# Fitting a nanobody to a helical surface

How can a binder cover exposed nonpolar groups while also satisfying the charges beside them? The target, an HTH hxlR-type domain-containing protein from the Bacteroidota/Chlorobiota group, poses this problem at a largely helical site where alanines and aromatic rings lie among lysines, an arginine and a glutamate. Every structure and change in binding described here is predicted, and none is measured.

Target sequence: MENNLNPAHCPAMDTIALIGGRWKVVILHVLSKHARRFGEISVRVPSISRKVLTEQLKELEADGLISRKQYNELPRKVEYALTEYGESLCPLLAYIAAWTKESVHTRLN

Starting nanobody: QLQLVESGGGLVQAGGSMRLSCAASRNTIYYYVGWHRQAPGKQRELVAKIAVEYIKYADSVKGRFTISRDNTKNTVYLQMNSLKVEDTAVYYCAATDLIFDDEYWGQGTQVTVSS

The predicted pose of the binder on its target:
């Protein structure tokens, strides 16, 4: 969090880096509904490979947006969930989705 | 599974007011939530919907109906003023996911406006 406050630095670019790419917003949206296992996420995010989903989940976890919980039971159960920090992004992501829907349709009509 | 439960319908005289409530089983931040109505012999039509800061109304209800949201109660309201006989219909709460297009519908509540 302690970024250099150089005047050329744009805090919005840090946000774009945090959630950017094809997959992270959709993954966060899927997890905003409830905690899910890897396969449950994969089914809801079409076209993502298992390798890419694994990488995306690791990055989201490293950035503190999601948590991974392994349960003491057999067979092994692992779930992903939003952290409190990840939850704080949900209103922003919803706004982005709503803005896109309204701006594209409005401008093309 | 998102579940929607409507309440507040009933009988009202023309010119009167009524407020419908749609309680959702969870946070609806990622949905367009709104009201549709179906009058006897007619197709179901959009009345009003809300997503984040975006609100849309059918032309026939603009200025008379107001949609609002209380996120702390996961509830969307439709305030209906200056009611007309032609507003008589079953009113359905509906939610459409902003990203996945999944749709969820309530069971409906009858609104009857008598002259």
């Amino acid at each position: 969090m302690e970024n250099n406050l150089n005047p050329a630095h744009c805090p919005a670019m840090d946000t774009i880096a945090l959630i950017g790419g094809r997959w992270k917003v959709v993954i966060l949206h899927v997890l905003s509904k409830h905690a899910r296992r890897f396969g449950e996420i994969s089914v809801r995010v079409p076209s993502i490979s298992r390798k890419v989903l694994t990488e995306q989940l690791k990055e989201l976890e490293a950035d503190g947006l999601i948590s991974r919980k392994q349960y003491n039971e057999l067979p092994r159960k692992v779930e992903y969930a939003l952290t409190e920090y990840g939850e704080s992004l949900c209103p922003l992501l919803a706004y982005i989705a709503a803005w896109t829907k309204e701006s594209v349709h409005t401008r093309l009509n | 599974q998102l579940q929607l439960v409507e309440s507040g319908g009933g009988l009202v005289q023309a010119g009167g007011s009524m407020r419908l409530s749609c309680a959702a089983s969870r946070n609806t931040i990622y949905y367009y939530v709104g009201w549709h109505r179906q009058a006897p012999g007619k197709q179901r039509e959009l009345v009003a919907k809300i997503a984040v800061e975006y609100i849309k109304y059918a032309d026939s209800v603009k200025g008379r109906f107001t949609i609002s949201r209380d996120n702390t109660k996961n509830t969307v309201y439709l305030q209906m003023n200056s009611l007309k006989v032609e507003d008589t219909a079953v009113y359905y709460c509906a939610a459409t996911d902003l990203i996945f297009d999944d749709e969820y519908w309530g069971q409906g509540t009858q609104v009857t406006v008598s002259s």

Residues are numbered sequentially along each chain, without an antibody numbering scheme. Each design makes one mutation in the parent, the best nanobody so far, and only a better predicted binder replaces that parent.

## CDR2 and the target's C-terminal helix

Binder Y54 rests against target Y95, A98, W99 and E102. What does Y54T do?

Result: The design is a poorer predicted binder. Threonine reaches only target E102, and binder E53 loses its hydrogen bond to target Y95. A short side chain probably cannot span this patch.

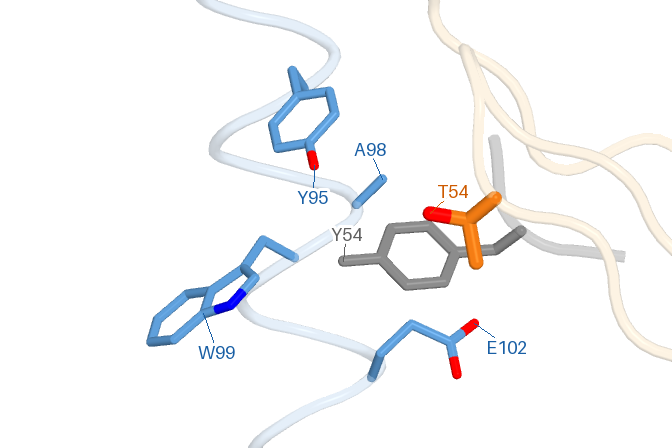
Y54T beside target Y95, A98, W99 and E102, with the old side chain gray, the new one orange and target residues blue. In every panel, a dashed line is a polar contact in that particular model; the text counts only contacts that most of the models share.

Next door, binder E53 touches target Y95 and hydrogen-bonds to it. How does E53V fare?

Result: Predicted binding is about unchanged, so the parent stays. Valine keeps the packing without the hydrogen bond, suggesting that this bond adds little.

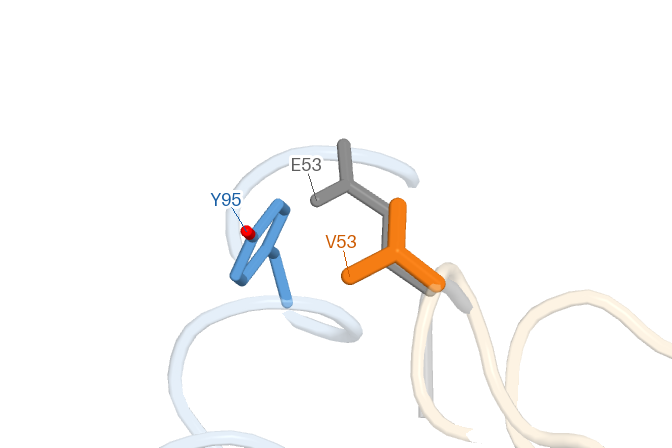
E53V beside target Y95.

Y54H puts a different ring against target Y95, A98, W99 and E102. How does it compare with tyrosine?

Result: Histidine makes a poorer predicted binder. It retains target A98 and E102 but loses both aromatic partners, and binder E53 again gives up its hydrogen bond. The smaller ring appears to cover too little.

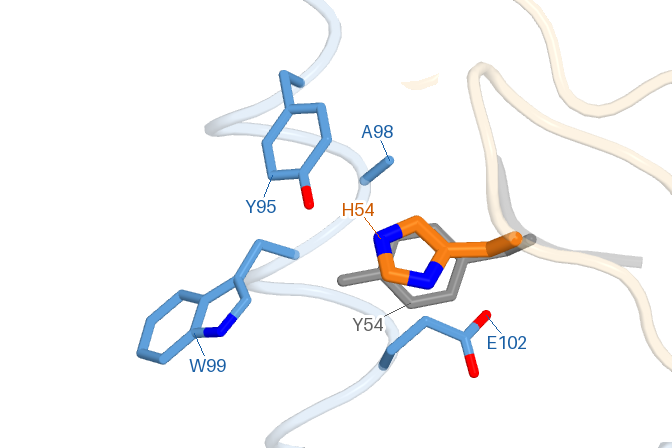
Y54H with target Y95, A98, W99 and E102.

Binder V52 sits against target A94 and Y95. What follows from V52Y?

Result: This is a better predicted binder and becomes the parent. Tyrosine keeps those contacts, extends to target A98 and hydrogen-bonds to the target backbone at P91 and Y95. Wider coverage and polar anchoring probably both help.

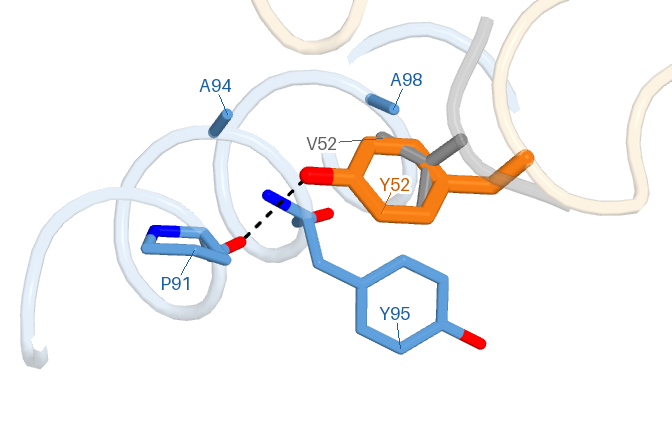
V52Y with target P91, A94, Y95 and A98.

Binder Y52 now bonds to the helix backbone and covers target A94, Y95 and A98. What about Y52H?

Result: A poorer predicted binder emerges. Histidine touches only target A94 and Y95, as valine does, and seems too short to make tyrosine's backbone bonds.

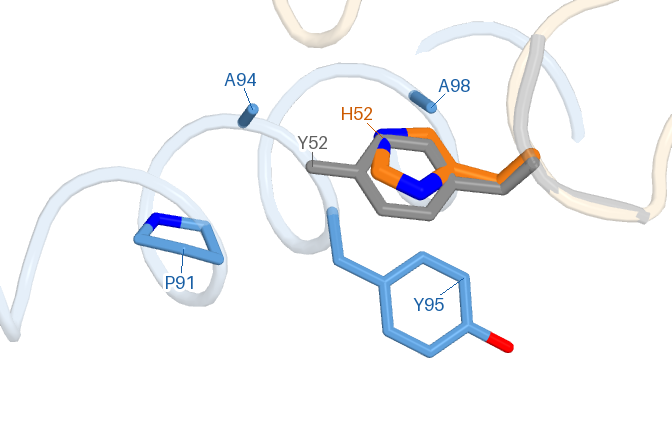
Y52H with target P91, A94, Y95 and A98.

## CDR3 and CDR1 around target H29, K33 and R44

In CDR3, binder I99 contacts target H29 and A97. What is the effect of I99H?

Result: The design is a far poorer predicted binder, with no reliable bound arrangement. A polar ring may suit this spot badly, but there are no dependable contacts to confirm that.

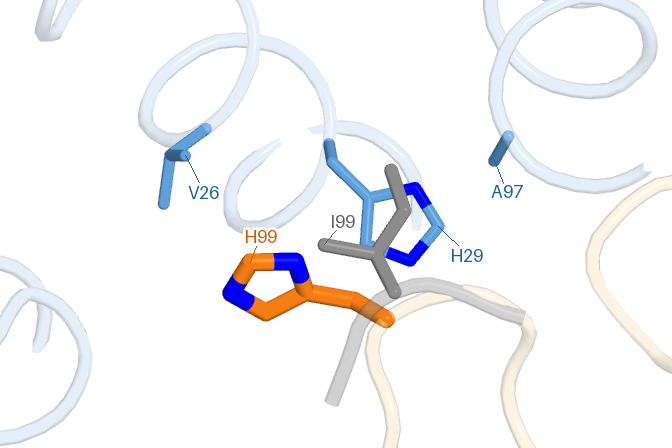
I99H near target V26, H29 and A97.

Binder D102, also in CDR3, forms a salt bridge with target R44. What happens with D102G?

Result: Glycine gives a much poorer predicted binder. It makes no lasting target contact, and binder F100 also loses touch with target R44. The missing charge is a likely cause, perhaps along with a looser loop.

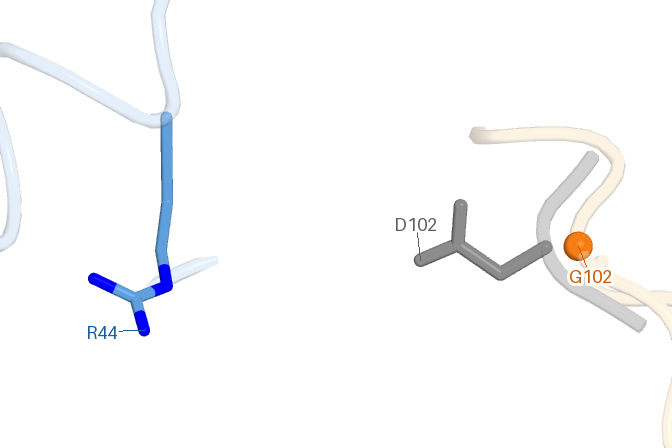
D102G near target R44.

In CDR1, binder Y30 lies across target H29, S32, C90 and A94. Where does Y30S leave the design?

Result: It is about as good a predicted binder as the parent, which is retained. Serine gives up the packing but hydrogen-bonds to target K33, which may compensate.

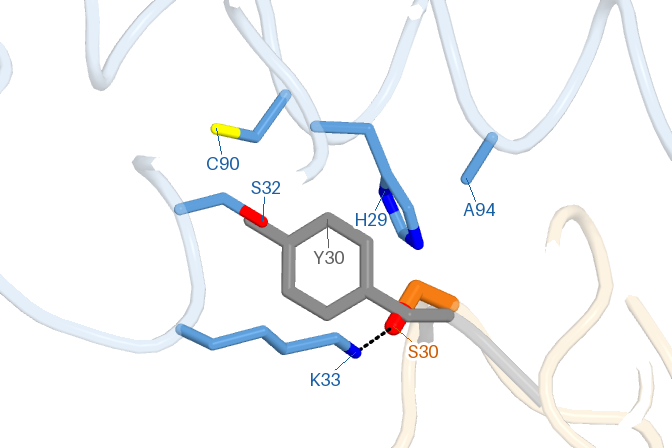
Y30S among target H29, S32, K33, C90 and A94.

D102L puts leucine in place of the binder aspartate paired with target R44. How does it perform?

Result: This is a far poorer predicted binder that cannot be placed on the target with confidence. Since glycine and leucine both do badly, the carboxylate seems to matter in this parent.

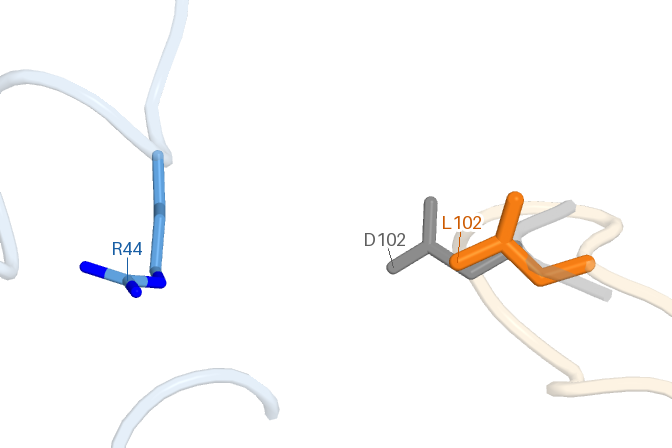
D102L near target R44.

Binder F100 in CDR3 leans on target V26, H29, V30 and R44. What does F100D bring?

Result: A better predicted binder results, and it becomes the parent. Aspartate touches target H29, hydrogen-bonds to it and forms a salt bridge with target K33, as binder D102 now does too. This basic patch appears to reward an acid more than a broad nonpolar contact. Meanwhile, binder Y30 leaves target H29 and S32 and gains P91.

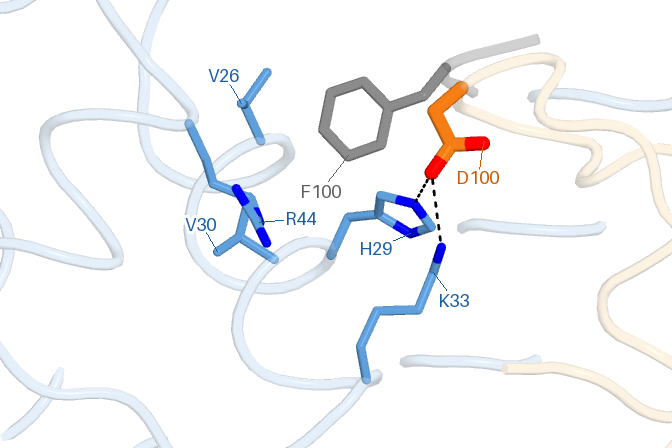
F100D among target V26, H29, V30, K33 and R44.

## Aromatic positions in CDR2 and CDR1

In this parent, binder Y54 meets target A98, W99 and E102. What does Y54R change?

Result: Arginine yields a far poorer predicted binder, despite a salt bridge to target E102. The ring's packing disappears, and binder Y32 loses its hold on that same glutamate. The new charge pair probably cannot repay these losses.

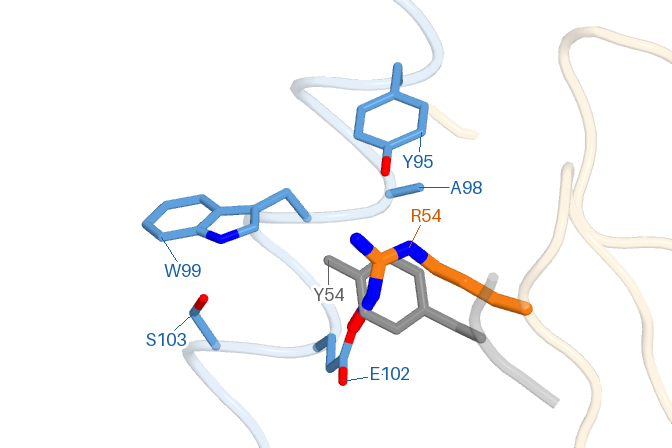
Y54R with target Y95, A98, W99, E102 and S103.

Binder Y30 now contacts target C90 and P91. How does Y30I turn out?

Result: The design is a much poorer predicted binder, and its placement is uncertain. Because serine is tolerated in an earlier parent, losing the ring may not be the whole cause, and the contacts leave the question open.

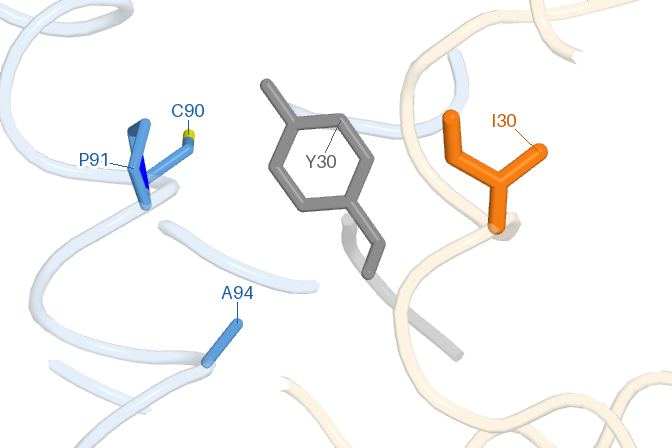
Y30I laid onto the parent's pose, with target C90, P91 and A94.

Y30W replaces the same tyrosine against target C90 and P91. What does tryptophan do here?

Result: It makes a better predicted binder, which takes over as parent. Tryptophan spreads over target H29, S32, C90, L93 and A94 and hydrogen-bonds to S32. Binder R26 and Y31 gain hydrogen bonds to target K33, although binder D100 lets go of target H29. The broad indole plausibly helps by bridging two helices.

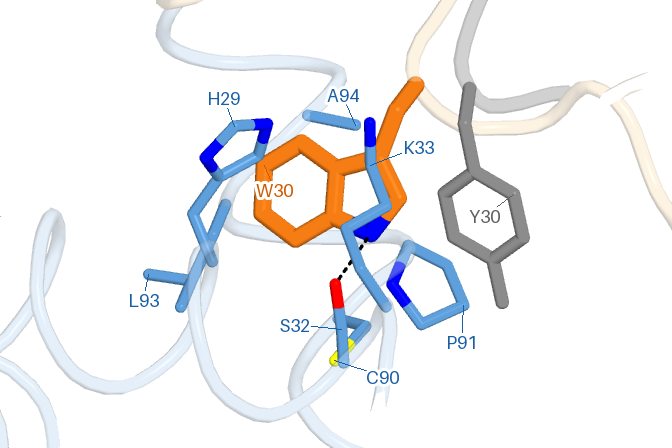
Y30W among target H29, S32, K33, C90, P91, L93 and A94.

## The start of CDR3

Binder D97 touches and hydrogen-bonds to target H29, and forms a salt bridge with target K33. What comes of D97Q?

Result: Glutamine produces a far poorer predicted binder with no trustworthy pose. Being longer and neutral, it probably cannot reproduce aspartate's pairing.

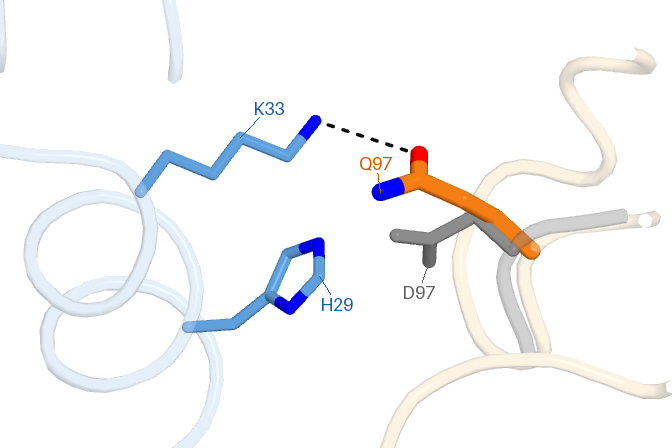
D97Q near target H29 and K33.

What if D97T instead replaces the aspartate engaging target H29 and K33?

Result: This too is a far poorer predicted binder, again without a dependable pose. Neither neutral polar replacement serves, which points to a need for aspartate's charge or shape.

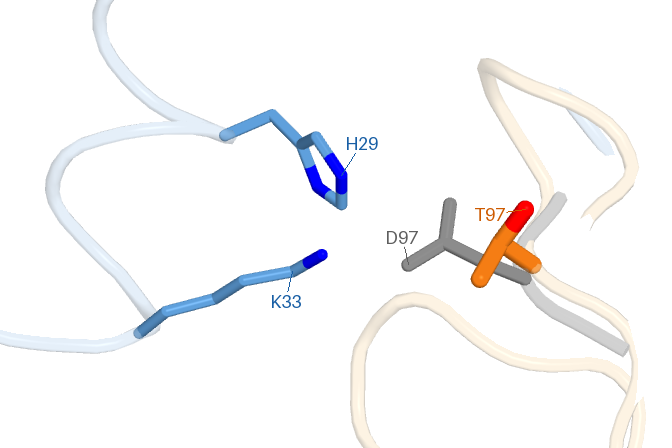
D97T near target H29 and K33.

Binder L98 nestles against target A94, A98 and K101. How does L98I compare?

Result: The two are comparable predicted binders, and the parent stays. Isoleucine contacts target A97 and A98, with a backbone hydrogen bond to target K101, while binder K56 loses its salt bridge to target E102. The changes may roughly cancel.

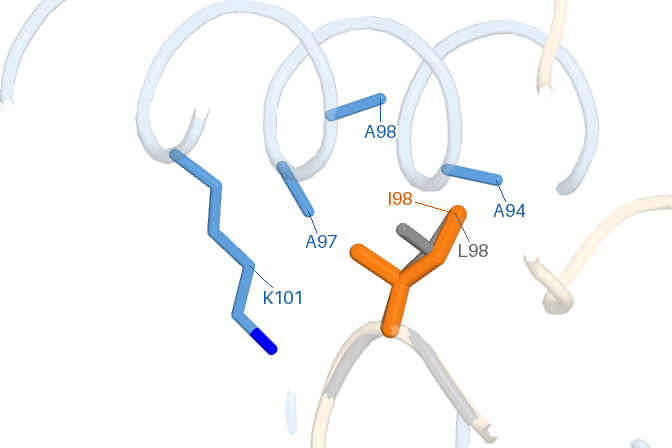
L98I with target A94, A97, A98 and K101.

## The whole interface

The best design carries V52Y, F100D and Y30W. It is a far better predicted binder than the start, and its interface is modelled with confidence.

Final nanobody: QLQLVESGGGLVQAGGSMRLSCAASRNTIWYYVGWHRQAPGKQRELVAKIAYEYIKYADSVKGRFTISRDNTKNTVYLQMNSLKVEDTAVYYCAATDLIDDDEYWGQGTQVTVSS

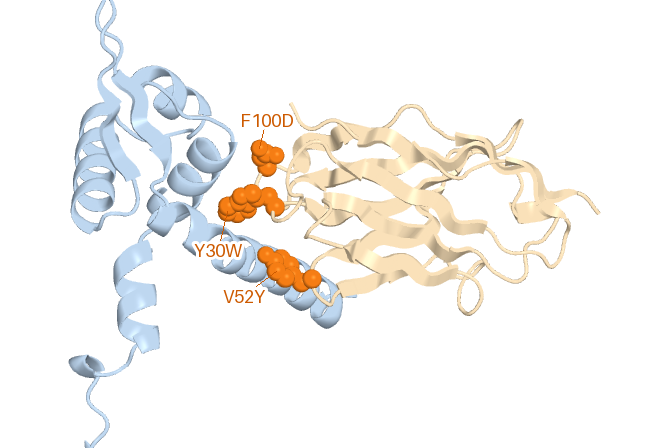
The final complex, with the target pale blue, the binder pale orange and side chains that differ from the start as orange spheres.

Along the target helix from P91 to E102, the predictions favor tyrosines at binder positions 52 and 54, with valine tolerated at 53 and either leucine or isoleucine at 98. At binder position 30 they favor a tryptophan that reaches both helices, and at 99 they prefer isoleucine to histidine.

Near target H29, K33 and R44, they favor aspartates at binder positions 97, 100 and 102. Of these, only D97 shows steady contacts in the final model, so the case for the other two rests on earlier parents.

The predictions disfavor smaller side chains at binder positions 52 and 54, arginine at 54, isoleucine at 30, and neutral replacements at 97 or 102. Overall, they point to broad aromatic rings over the helices and an acidic CDR3 facing the basic patch.